The target is a SnoaL-like domain protein. Its site pairs a hydrophobic patch with a cluster of basic side chains, mostly on helices and neighbouring loops.

Target sequence: MMVKEAENLENQENLELFCNEWLNAWTGNKPKNLIDFYADDTYYRDPANSEGINGCEHLLNYFEKLLKRNPNWKWELIELFPTEKGFNFKWKSTIPIGTEQIIEYGMDIVELEPSNKRKIKRNEVYFDRTQFFSTLKKKM

The starting design, a 68-residue helical minibinder: VSNDFRSAEDRKFETDYEAMLDEVDEAKDFDEVRAEVREFLRDNGRETEKAFNFVYAIGKEEFRRMRQ

Predicted structure:
Amino acid sequence: MMVKEAENLENQENLELFCNEWLNAWTGNKPKNLIDFYADDTYYRDPANSEGINGCEHLLNYFEKLLKRNPNWKWELIELFPTEKGFNFKWKSTIPIGTEQIIEYGMDIVELEPSNKRKIKRNEVYFDRTQFFSTLKKKM
Amino acid sequence: VSNDFRSAEDRKFETDYEAMLDEVDEAKDFDEVRAEVREFLRDNGRETEKAFNFVYAIGKEEFRRMRQ
């Protein structure tokens, strides 16, 4: 095994460890724990905020509402793809809705702060809510 | 690339659902929760007993959670 292959596997494992720690902060109503993963001047977007949120102060306000509404959503790292500036990854979410449960998949772009790779500089979330709303409509 | 393949009716339904949950979060009591759920269903042409019972269960859980 070449030294570069071993270093690549170790980098993969380190990013997966970080990602799992970060995903654990998305479950429960712990917005201050979640925001600690983000750089002060971070950029965040998701389908509900397609134009993006700039800076930790605004992002914390959003996370406070989001996590209070959705404390029981669960997140699982499915596959992680290292990049030059961080990683992209596929996740699986388990979403309770009433007495039912929905499985959704999505992907994130994550760029880490060059000076502190424990801080997210840019986070973009990509998924659609088609499965959620089609399930909701079926139960109605 | 914008990926909005949903109909205008689907987009309205999704927007109205999220707005209904926002109103439920600010509701004073369960009577207001029921009223918001009924308004959402009526505005989307789905006001049946079955739909109300299902969506109201969601609204009750949202309301209770916001009071924790």
């Amino acid at each position: 095994m070449m030294v570069k292959e071993a270093e690549n596997l170790e980098n993969q494992e380190n990013l997966e460890l970080f990602c799992n720690e970060w995903l654990n902060a998305w479950t429960g109503n712990k917005p201050k724990n979640l925001i600690d993963f983000y750089a002060d001047d971070t950029y965040y977007r998701d389908p509900a905020n397609s134009e993006g949120i700039n800076g930790c102060e605004h992002l914390l306000n959003y996370f406070e509402k989001l996590l209070k509404r959705n404390p029981n959503w669960k997140w699982e790292l499915i596959e992680l793809f290292p990049t030059e500036k961080g990683f992209n990854f596929k996740w699986k979410s388990t979403i309770p809705i009433g007495t039912e449960q929905i499985i959704e998949y999505g992907m994130d772009i994550v760029e880490l702060e060059p000076s502190n790779k424990r801080k997210i500089k840019r986070n973009e979330v990509y998924f659609d809510r088609t499965q959620f709303f089609s399930t909701l409509k079926k139960k109605m | 690339v914008s990926n909005d393949f949903r109909s205008a009716e689907d987009r309205k339904f999704e927007t109205d659902y999220e707005a209904m949950l926002d109103e439920v979060d600010e509701a004073k009591d369960f009577d207001e929760v029921r009223a918001e759920v009924r308004e959402f269903l009526r505005d989307n042409g789905r006001e049946t007993e079955k739909a109300f019972n299902f969506v109201y269960a969601i609204g009750k859980e949202e309301f209770r959670r916001m009071r924790q």

On the target, Phe132, Phe133, Leu136 and Met140 form the patch, and Lys65, Lys68, Arg69 and Arg129 supply positive charge. The binder meets both with its first and third helices. All structures and outcomes here are computed predictions, with no measured affinity behind them.

The first round makes Glu18→Asp + Met66→Gln in the binder. Glu18 forms salt bridges with target Arg69 and Arg129, and Met66 rests on target Lys68. The pair ranks better than the start and is kept. Asp18 bridges only to Arg129, while Gln66 still lies against Lys68. Either the shorter acid or the more polar neighbour for that lysine could be responsible.

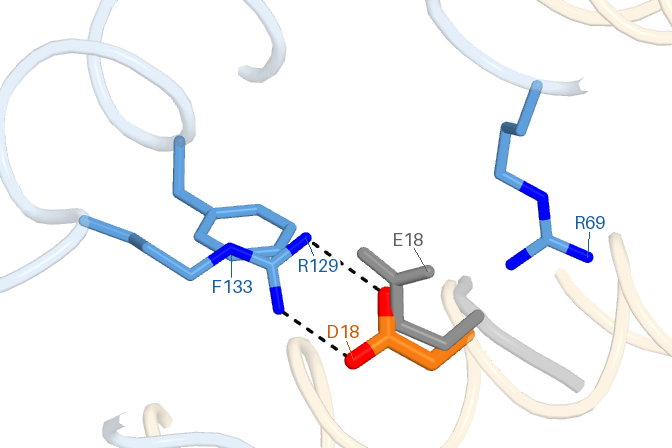
Glu18→Asp, with the old side chain gray, the new one orange, and target Arg69, Arg129 and Phe133 blue. These views use one predicted model apiece and draw its polar contacts as dashes; the text follows the consensus of the predictions, so the two can differ.

Round two tries Asp22→Asn + Ala51→Ser. Asp22 pairs with target Lys65 and Arg69, and Ala51 touches target Met140. The ranking is about level, so neither is kept. Ser51 still touches Met140, Asn22 hydrogen-bonds to Arg69, and binder Glu26 takes over Lys65, perhaps offsetting the lost charge.

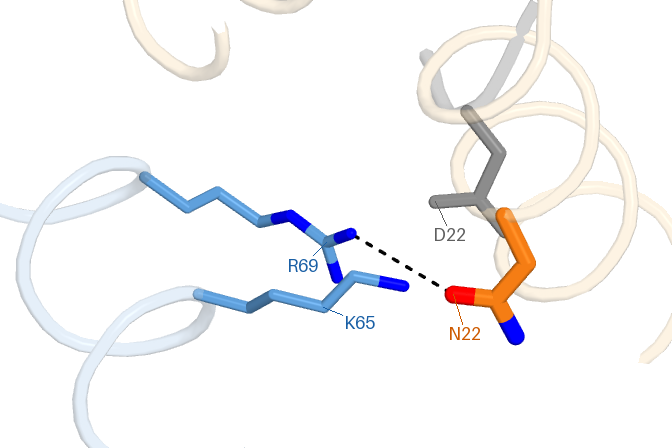
Asp22→Asn beside target Lys65 and Arg69.

Next comes Asn53→Lys + Phe54→Val in the third helix. Asn53 has no steady partner, whereas Phe54 lies on target Leu136 and Lys139. This too ranks about the same and is set aside. Lys53 finds no partner and Val54 retains only Lys139, suggesting that the phenyl ring adds little.

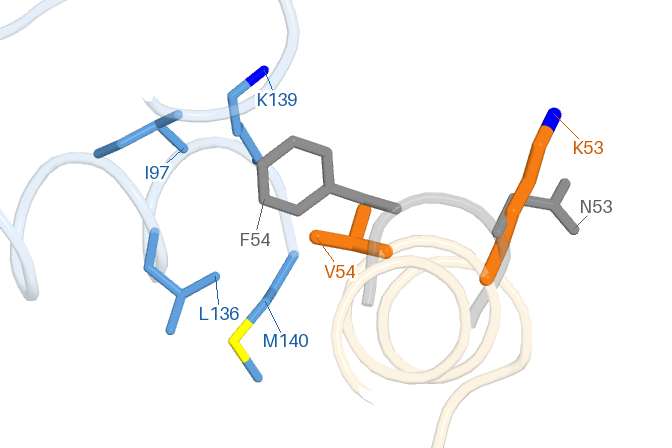
Phe54→Val and Asn53→Lys, with target Ile97, Leu136, Lys139 and Met140.

Round four combines Glu14→Ser + Asp18→Glu + Lys50→Asp + Glu62→Asp, at positions contacting target Phe133, Arg129, Met140 and Arg69, respectively. It underperforms the best design so far in silico. The binder shifts: Asp50 pairs with target Lys139, Asp62 loses Arg69, and binder Tyr17 leaves target Leu136. The new salt bridge may not repay the disturbed packing.

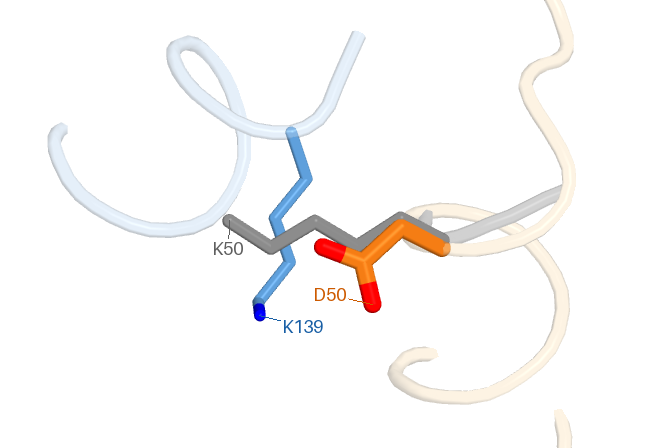
Lys50→Asp near target Lys139, with the old binder laid onto the new pose.

Round five tests Asp22→Asn + Glu39→Lys. Asp22 still bridges target Lys65 and Arg69, while Glu39, in the second helix, has no steady target contact. The variant ranks better, and both changes carry forward. Asn22 and Glu26 behave as in round two, and binder Gln66 gains a hydrogen bond to the backbone of target Lys65. Lys39 has no steady partner either, so any contribution is probably indirect.

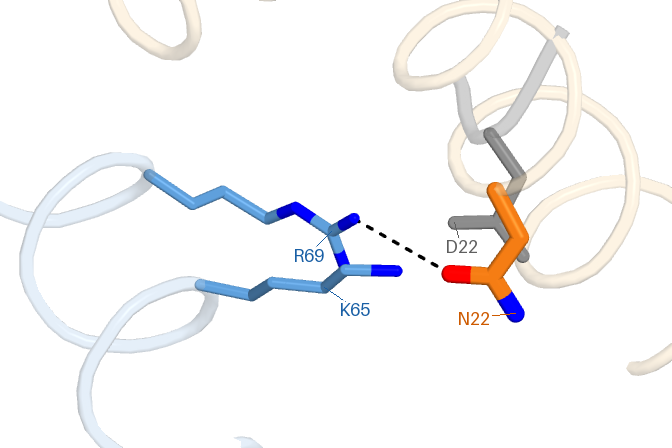
Asp22→Asn with target Lys65 and Arg69.

Round six makes Glu14→Met + Leu21→Trp + Asp25→Asn + Arg46→Ala. On the target, Glu14 touches Phe133, Leu21 and Asp25 engage Arg69, and the loop residue Arg46 lies against Lys137 and Met140. The result ranks far worse, with no reliable placement of the binder. Adding bulk while removing an acid beside Arg69 is one possible cause.

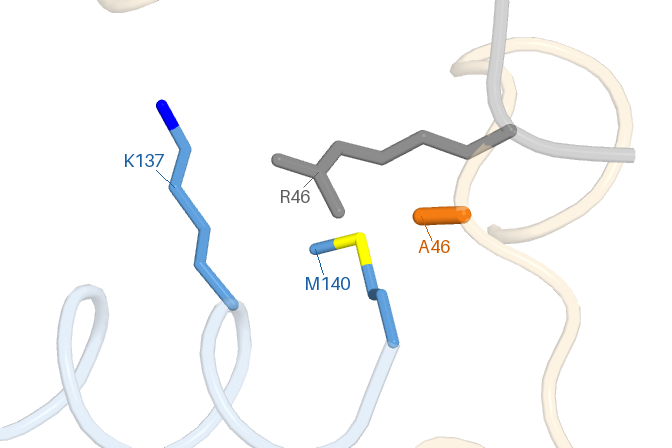
Arg46→Ala with target Lys137 and Met140.

In round seven the changes are Arg6→Lys + Leu21→Met + Phe54→Val + Glu62→Ser. Arg6 has no steady partner, Leu21 and Glu62 contact target Arg69, and Phe54 now touches target Gly98, Leu136 and Lys139. This set outperforms the best design so far in silico and replaces it. Lys6 pairs with target Asp128, Met21 stays on Arg69, Ser62 only grazes it, and Val54 meets target Lys139 and Met140. The new salt bridge or the flexible methionine may help, but neither is tested alone.

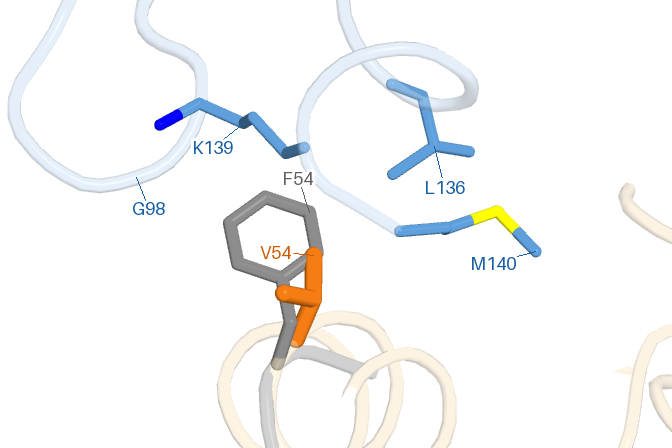
Phe54→Val among target Gly98, Leu136, Lys139 and Met140.

Round eight tries Ala51→Val + Val54→Phe + Arg65→Leu + Gln68→Met. The first two positions touch target Met140. Binder Arg65 lies along target Lys68 and Pro71 and hydrogen-bonds to the Arg69 backbone, while binder Gln68 brushes Lys68. The design ranks far worse. Phe54 reaches target Ile97 and Leu136, but Leu65 keeps only Pro71 and Met68 has no steady contact. Leucine's inability to donate that hydrogen bond is a plausible cost.

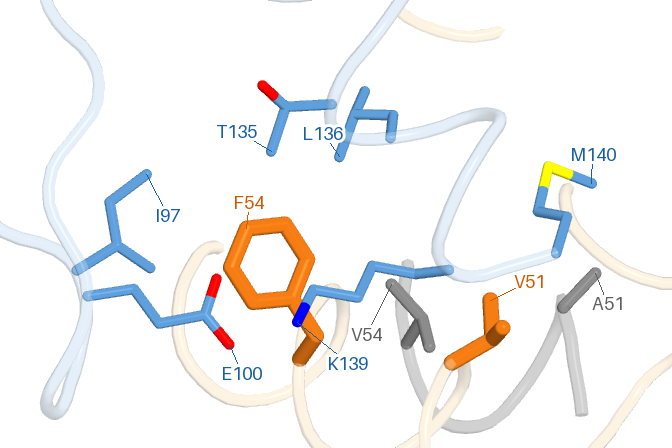
Val54→Phe and Ala51→Val near target Ile97, Leu136, Lys139 and Met140.

Met21→Ile + Gln66→Glu follows. Met21 rests on target Arg69, and Gln66 hydrogen-bonds with target Lys65 and Lys68. The pair underperforms in silico. Ile21 still touches Arg69 and Glu66 forms a salt bridge with Lys68, but the glutamine's hydrogen bonds vanish, as do those from binder Asn22 and Arg65 to Arg69. That network may be worth more than one charge pair.

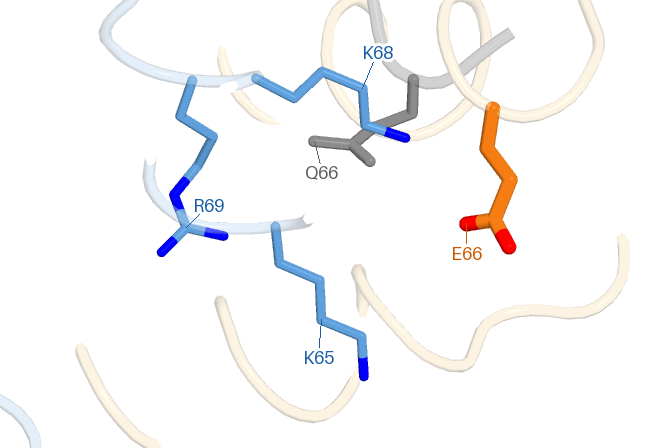
Gln66→Glu beside target Lys65, Lys68 and Arg69.

Round ten makes Tyr17→Phe + Asp18→Val + Val54→Ile + Gln66→Gly. On the target, Tyr17 covers Phe132, Phe133 and Leu136, Asp18 pairs with Arg129, Val54 touches Lys139 and Met140, and Gln66 holds Lys65 and Lys68. It ranks far worse, and no dependable pose emerges. Losing the acid and putting glycine in a helix could both hurt, though there are no contacts to confirm it.

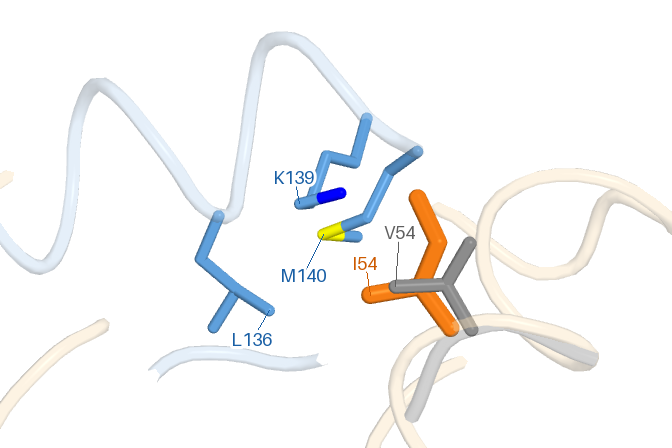
Val54→Ile laid onto the earlier design's pose, with target Leu136, Lys139 and Met140.

Round eleven alters two loop residues, Lys6→Thr + Arg46→Lys. Lys6 pairs with target Asp128, and Arg46 touches target Met140 and the like-charged Lys137. The ranking hardly moves, and the changes are dropped. Thr6 loses the salt bridge and Lys46 touches only Met140. Lost attraction and relieved repulsion may cancel, or both may be minor.

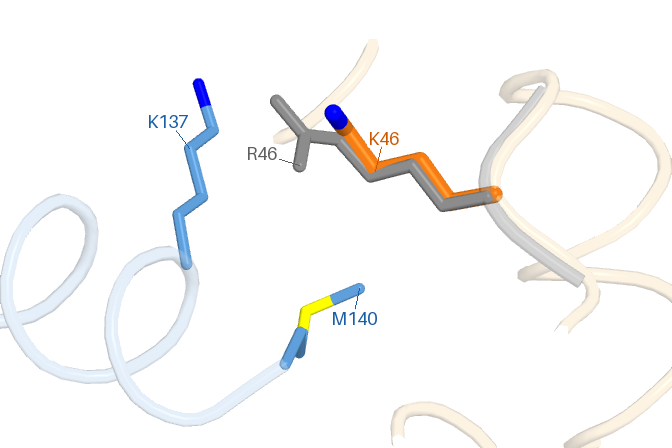
Arg46→Lys beside target Lys137 and Met140.

Round twelve is a single change, Val54→Trp, where valine touches target Lys139 and Met140. It ranks better and becomes the best design so far. The indole spans target Ile97, Gly98, Leu136 and Lys139, and Trp54 hydrogen-bonds to the Leu136 backbone. Binder Phe13 and Ile58 gain packing too, although Lys6 loses its salt bridge. Since phenylalanine showed no clear edge over valine, the gain probably reflects tryptophan's combination of reach and a hydrogen-bond donor.

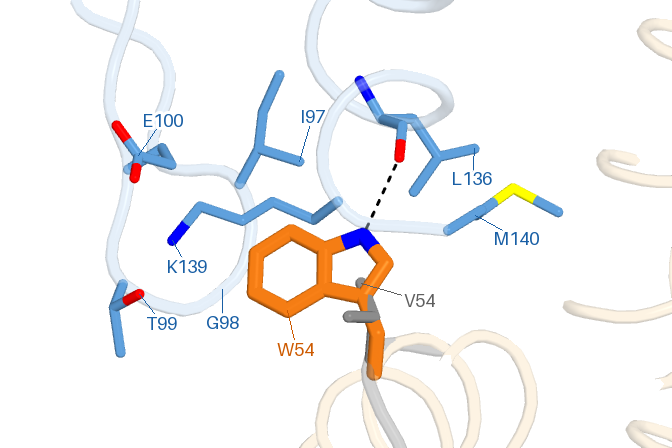
Val54→Trp among target Ile97, Gly98, Leu136, Lys139 and Met140.

Next is Glu14→Met + Lys50→Glu, where Glu14 lies on target Phe133 and Lys50 on target Met140. The variant underperforms by a wide margin in silico. Met14 keeps Phe133, but Glu50 only skims target Lys139, and Trp54 loses its packing against target Leu136. Lysine's long aliphatic stem may help seat the third helix, though position 14 could share the blame.

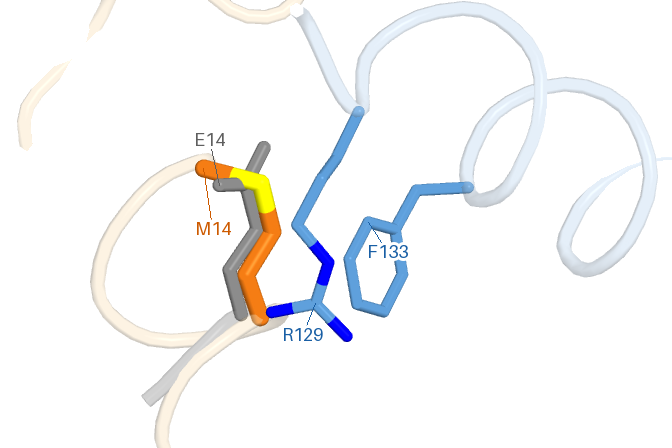
Glu14→Met near target Arg129 and Phe133.

Round fourteen tests Glu14→Gln + Tyr17→Phe + Lys50→Arg + Trp54→Phe, all at positions touching the target's hydrophobic patch. This ranks far worse. Gln14 and Phe17 preserve their contacts, and Arg50 adds hydrogen bonds to the backbone of target Lys138 and Lys139. Phe54, however, gives up target Ile97, Gly98 and the bond to Leu136, which likely explains part of the drop.

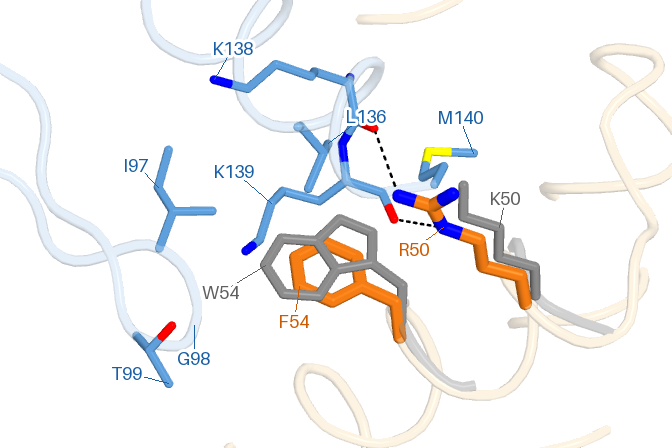
Trp54→Phe and Lys50→Arg, with target Ile97, Gly98, Leu136, Lys138, Lys139 and Met140.

Round fifteen combines Asp18→Glu + Lys50→Trp + Arg65→Phe + Gln66→Glu. Asp18 contacts target Ala48 and Arg129, Lys50 touches target Met140, and Arg65 and Gln66 bond to the target's backbone. In silico, it underperforms heavily. The pose shifts, and although Glu18 and Glu66 form salt bridges, binder positions 54, 65 and 66 all lose their hydrogen bonds to target backbone. Charge pairs again seem a poor substitute.

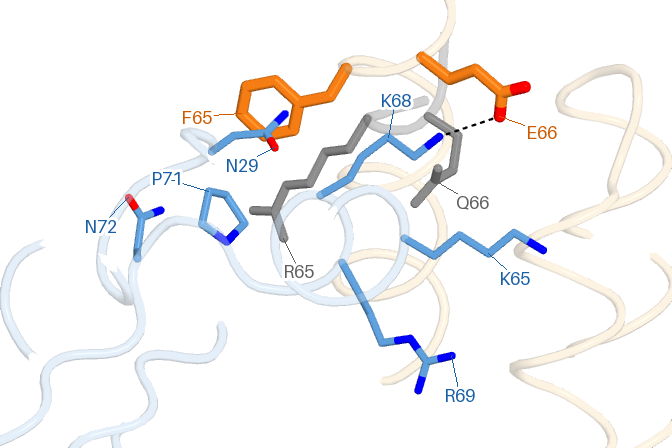
Arg65→Phe and Gln66→Glu near target Lys65, Lys68, Arg69 and Pro71.

Round sixteen makes Glu14→Asp + Met21→Lys + Ser62→Asn + Arg65→Val. Glu14 touches target Phe133, and the other three meet target Arg69, Ser62 only faintly. The design ranks far worse and cannot be placed with confidence. Lys21 might repel Arg69, and valine cannot supply the hydrogen bond of Arg65, but both explanations are conjecture.

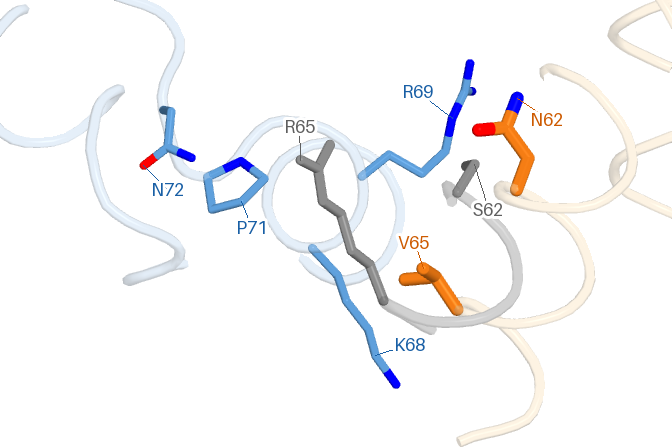
Arg65→Val and Ser62→Asn, with target Lys68, Arg69, Pro71 and Asn72.

Round seventeen tries Asp18→Ile + Val55→Ile. Asp18 touches target Ala48 and pairs with Arg129, while Val55 rests on target Met140. The pair ranks worse. Ile55 adds target Leu136, but Ile18 has no steady partner, and binder Met21 and Glu26 lose target Arg69 and Lys65. The acid probably helps anchor the first helix.

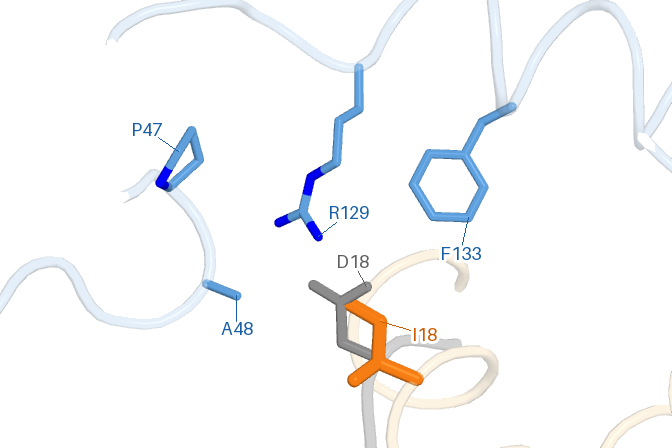
Asp18→Ile near target Pro47, Ala48, Arg129 and Phe133.

The best design overall comes from round twelve and carries Arg6→Lys + Glu18→Asp + Leu21→Met + Asp22→Asn + Glu39→Lys + Phe54→Trp + Glu62→Ser + Met66→Gln. It ranks far better than the start, with a confidently predicted interface.

Its sequence: VSNDFKSAEDRKFETDYDAMMNEVDEAKDFDEVRAEVRKFLRDNGRETEKAFNWVYAIGKESFRRQRQ

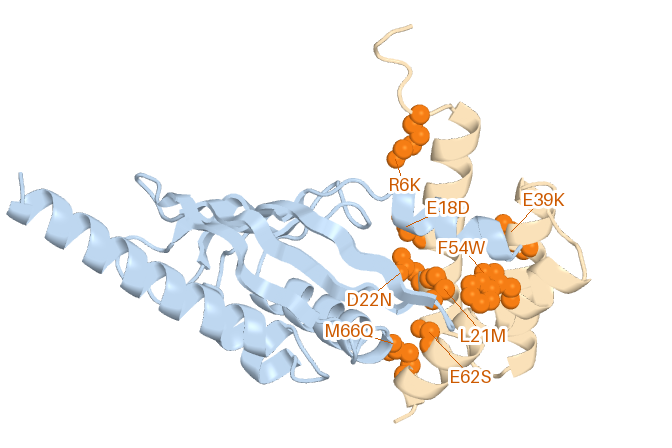
The final complex, with the target pale blue, the binder pale orange, and side chains that differ from the start as orange spheres.

Against this target, the predictions favor covering the hydrophobic patch with aromatics at binder positions 13 and 17, supported by Lys50, Ala51 and Val55. Tryptophan at 54, which both packs and hydrogen-bonds, is the only improvement shown in isolation. Facing the target's basic cluster, they favor acids at binder positions 18, 25 and 26, a nonpolar chain such as methionine at 21, and hydrogen bonding from Asn22, Arg65 and Gln66.

They disfavor hydrophobic residues at binder positions 18 and 65, acids at 50 and 66, and replacing Glu14, although each warning comes from changes made in combination. An extra salt bridge is not predicted to help when packing or hydrogen bonds to the target's backbone are lost along with it.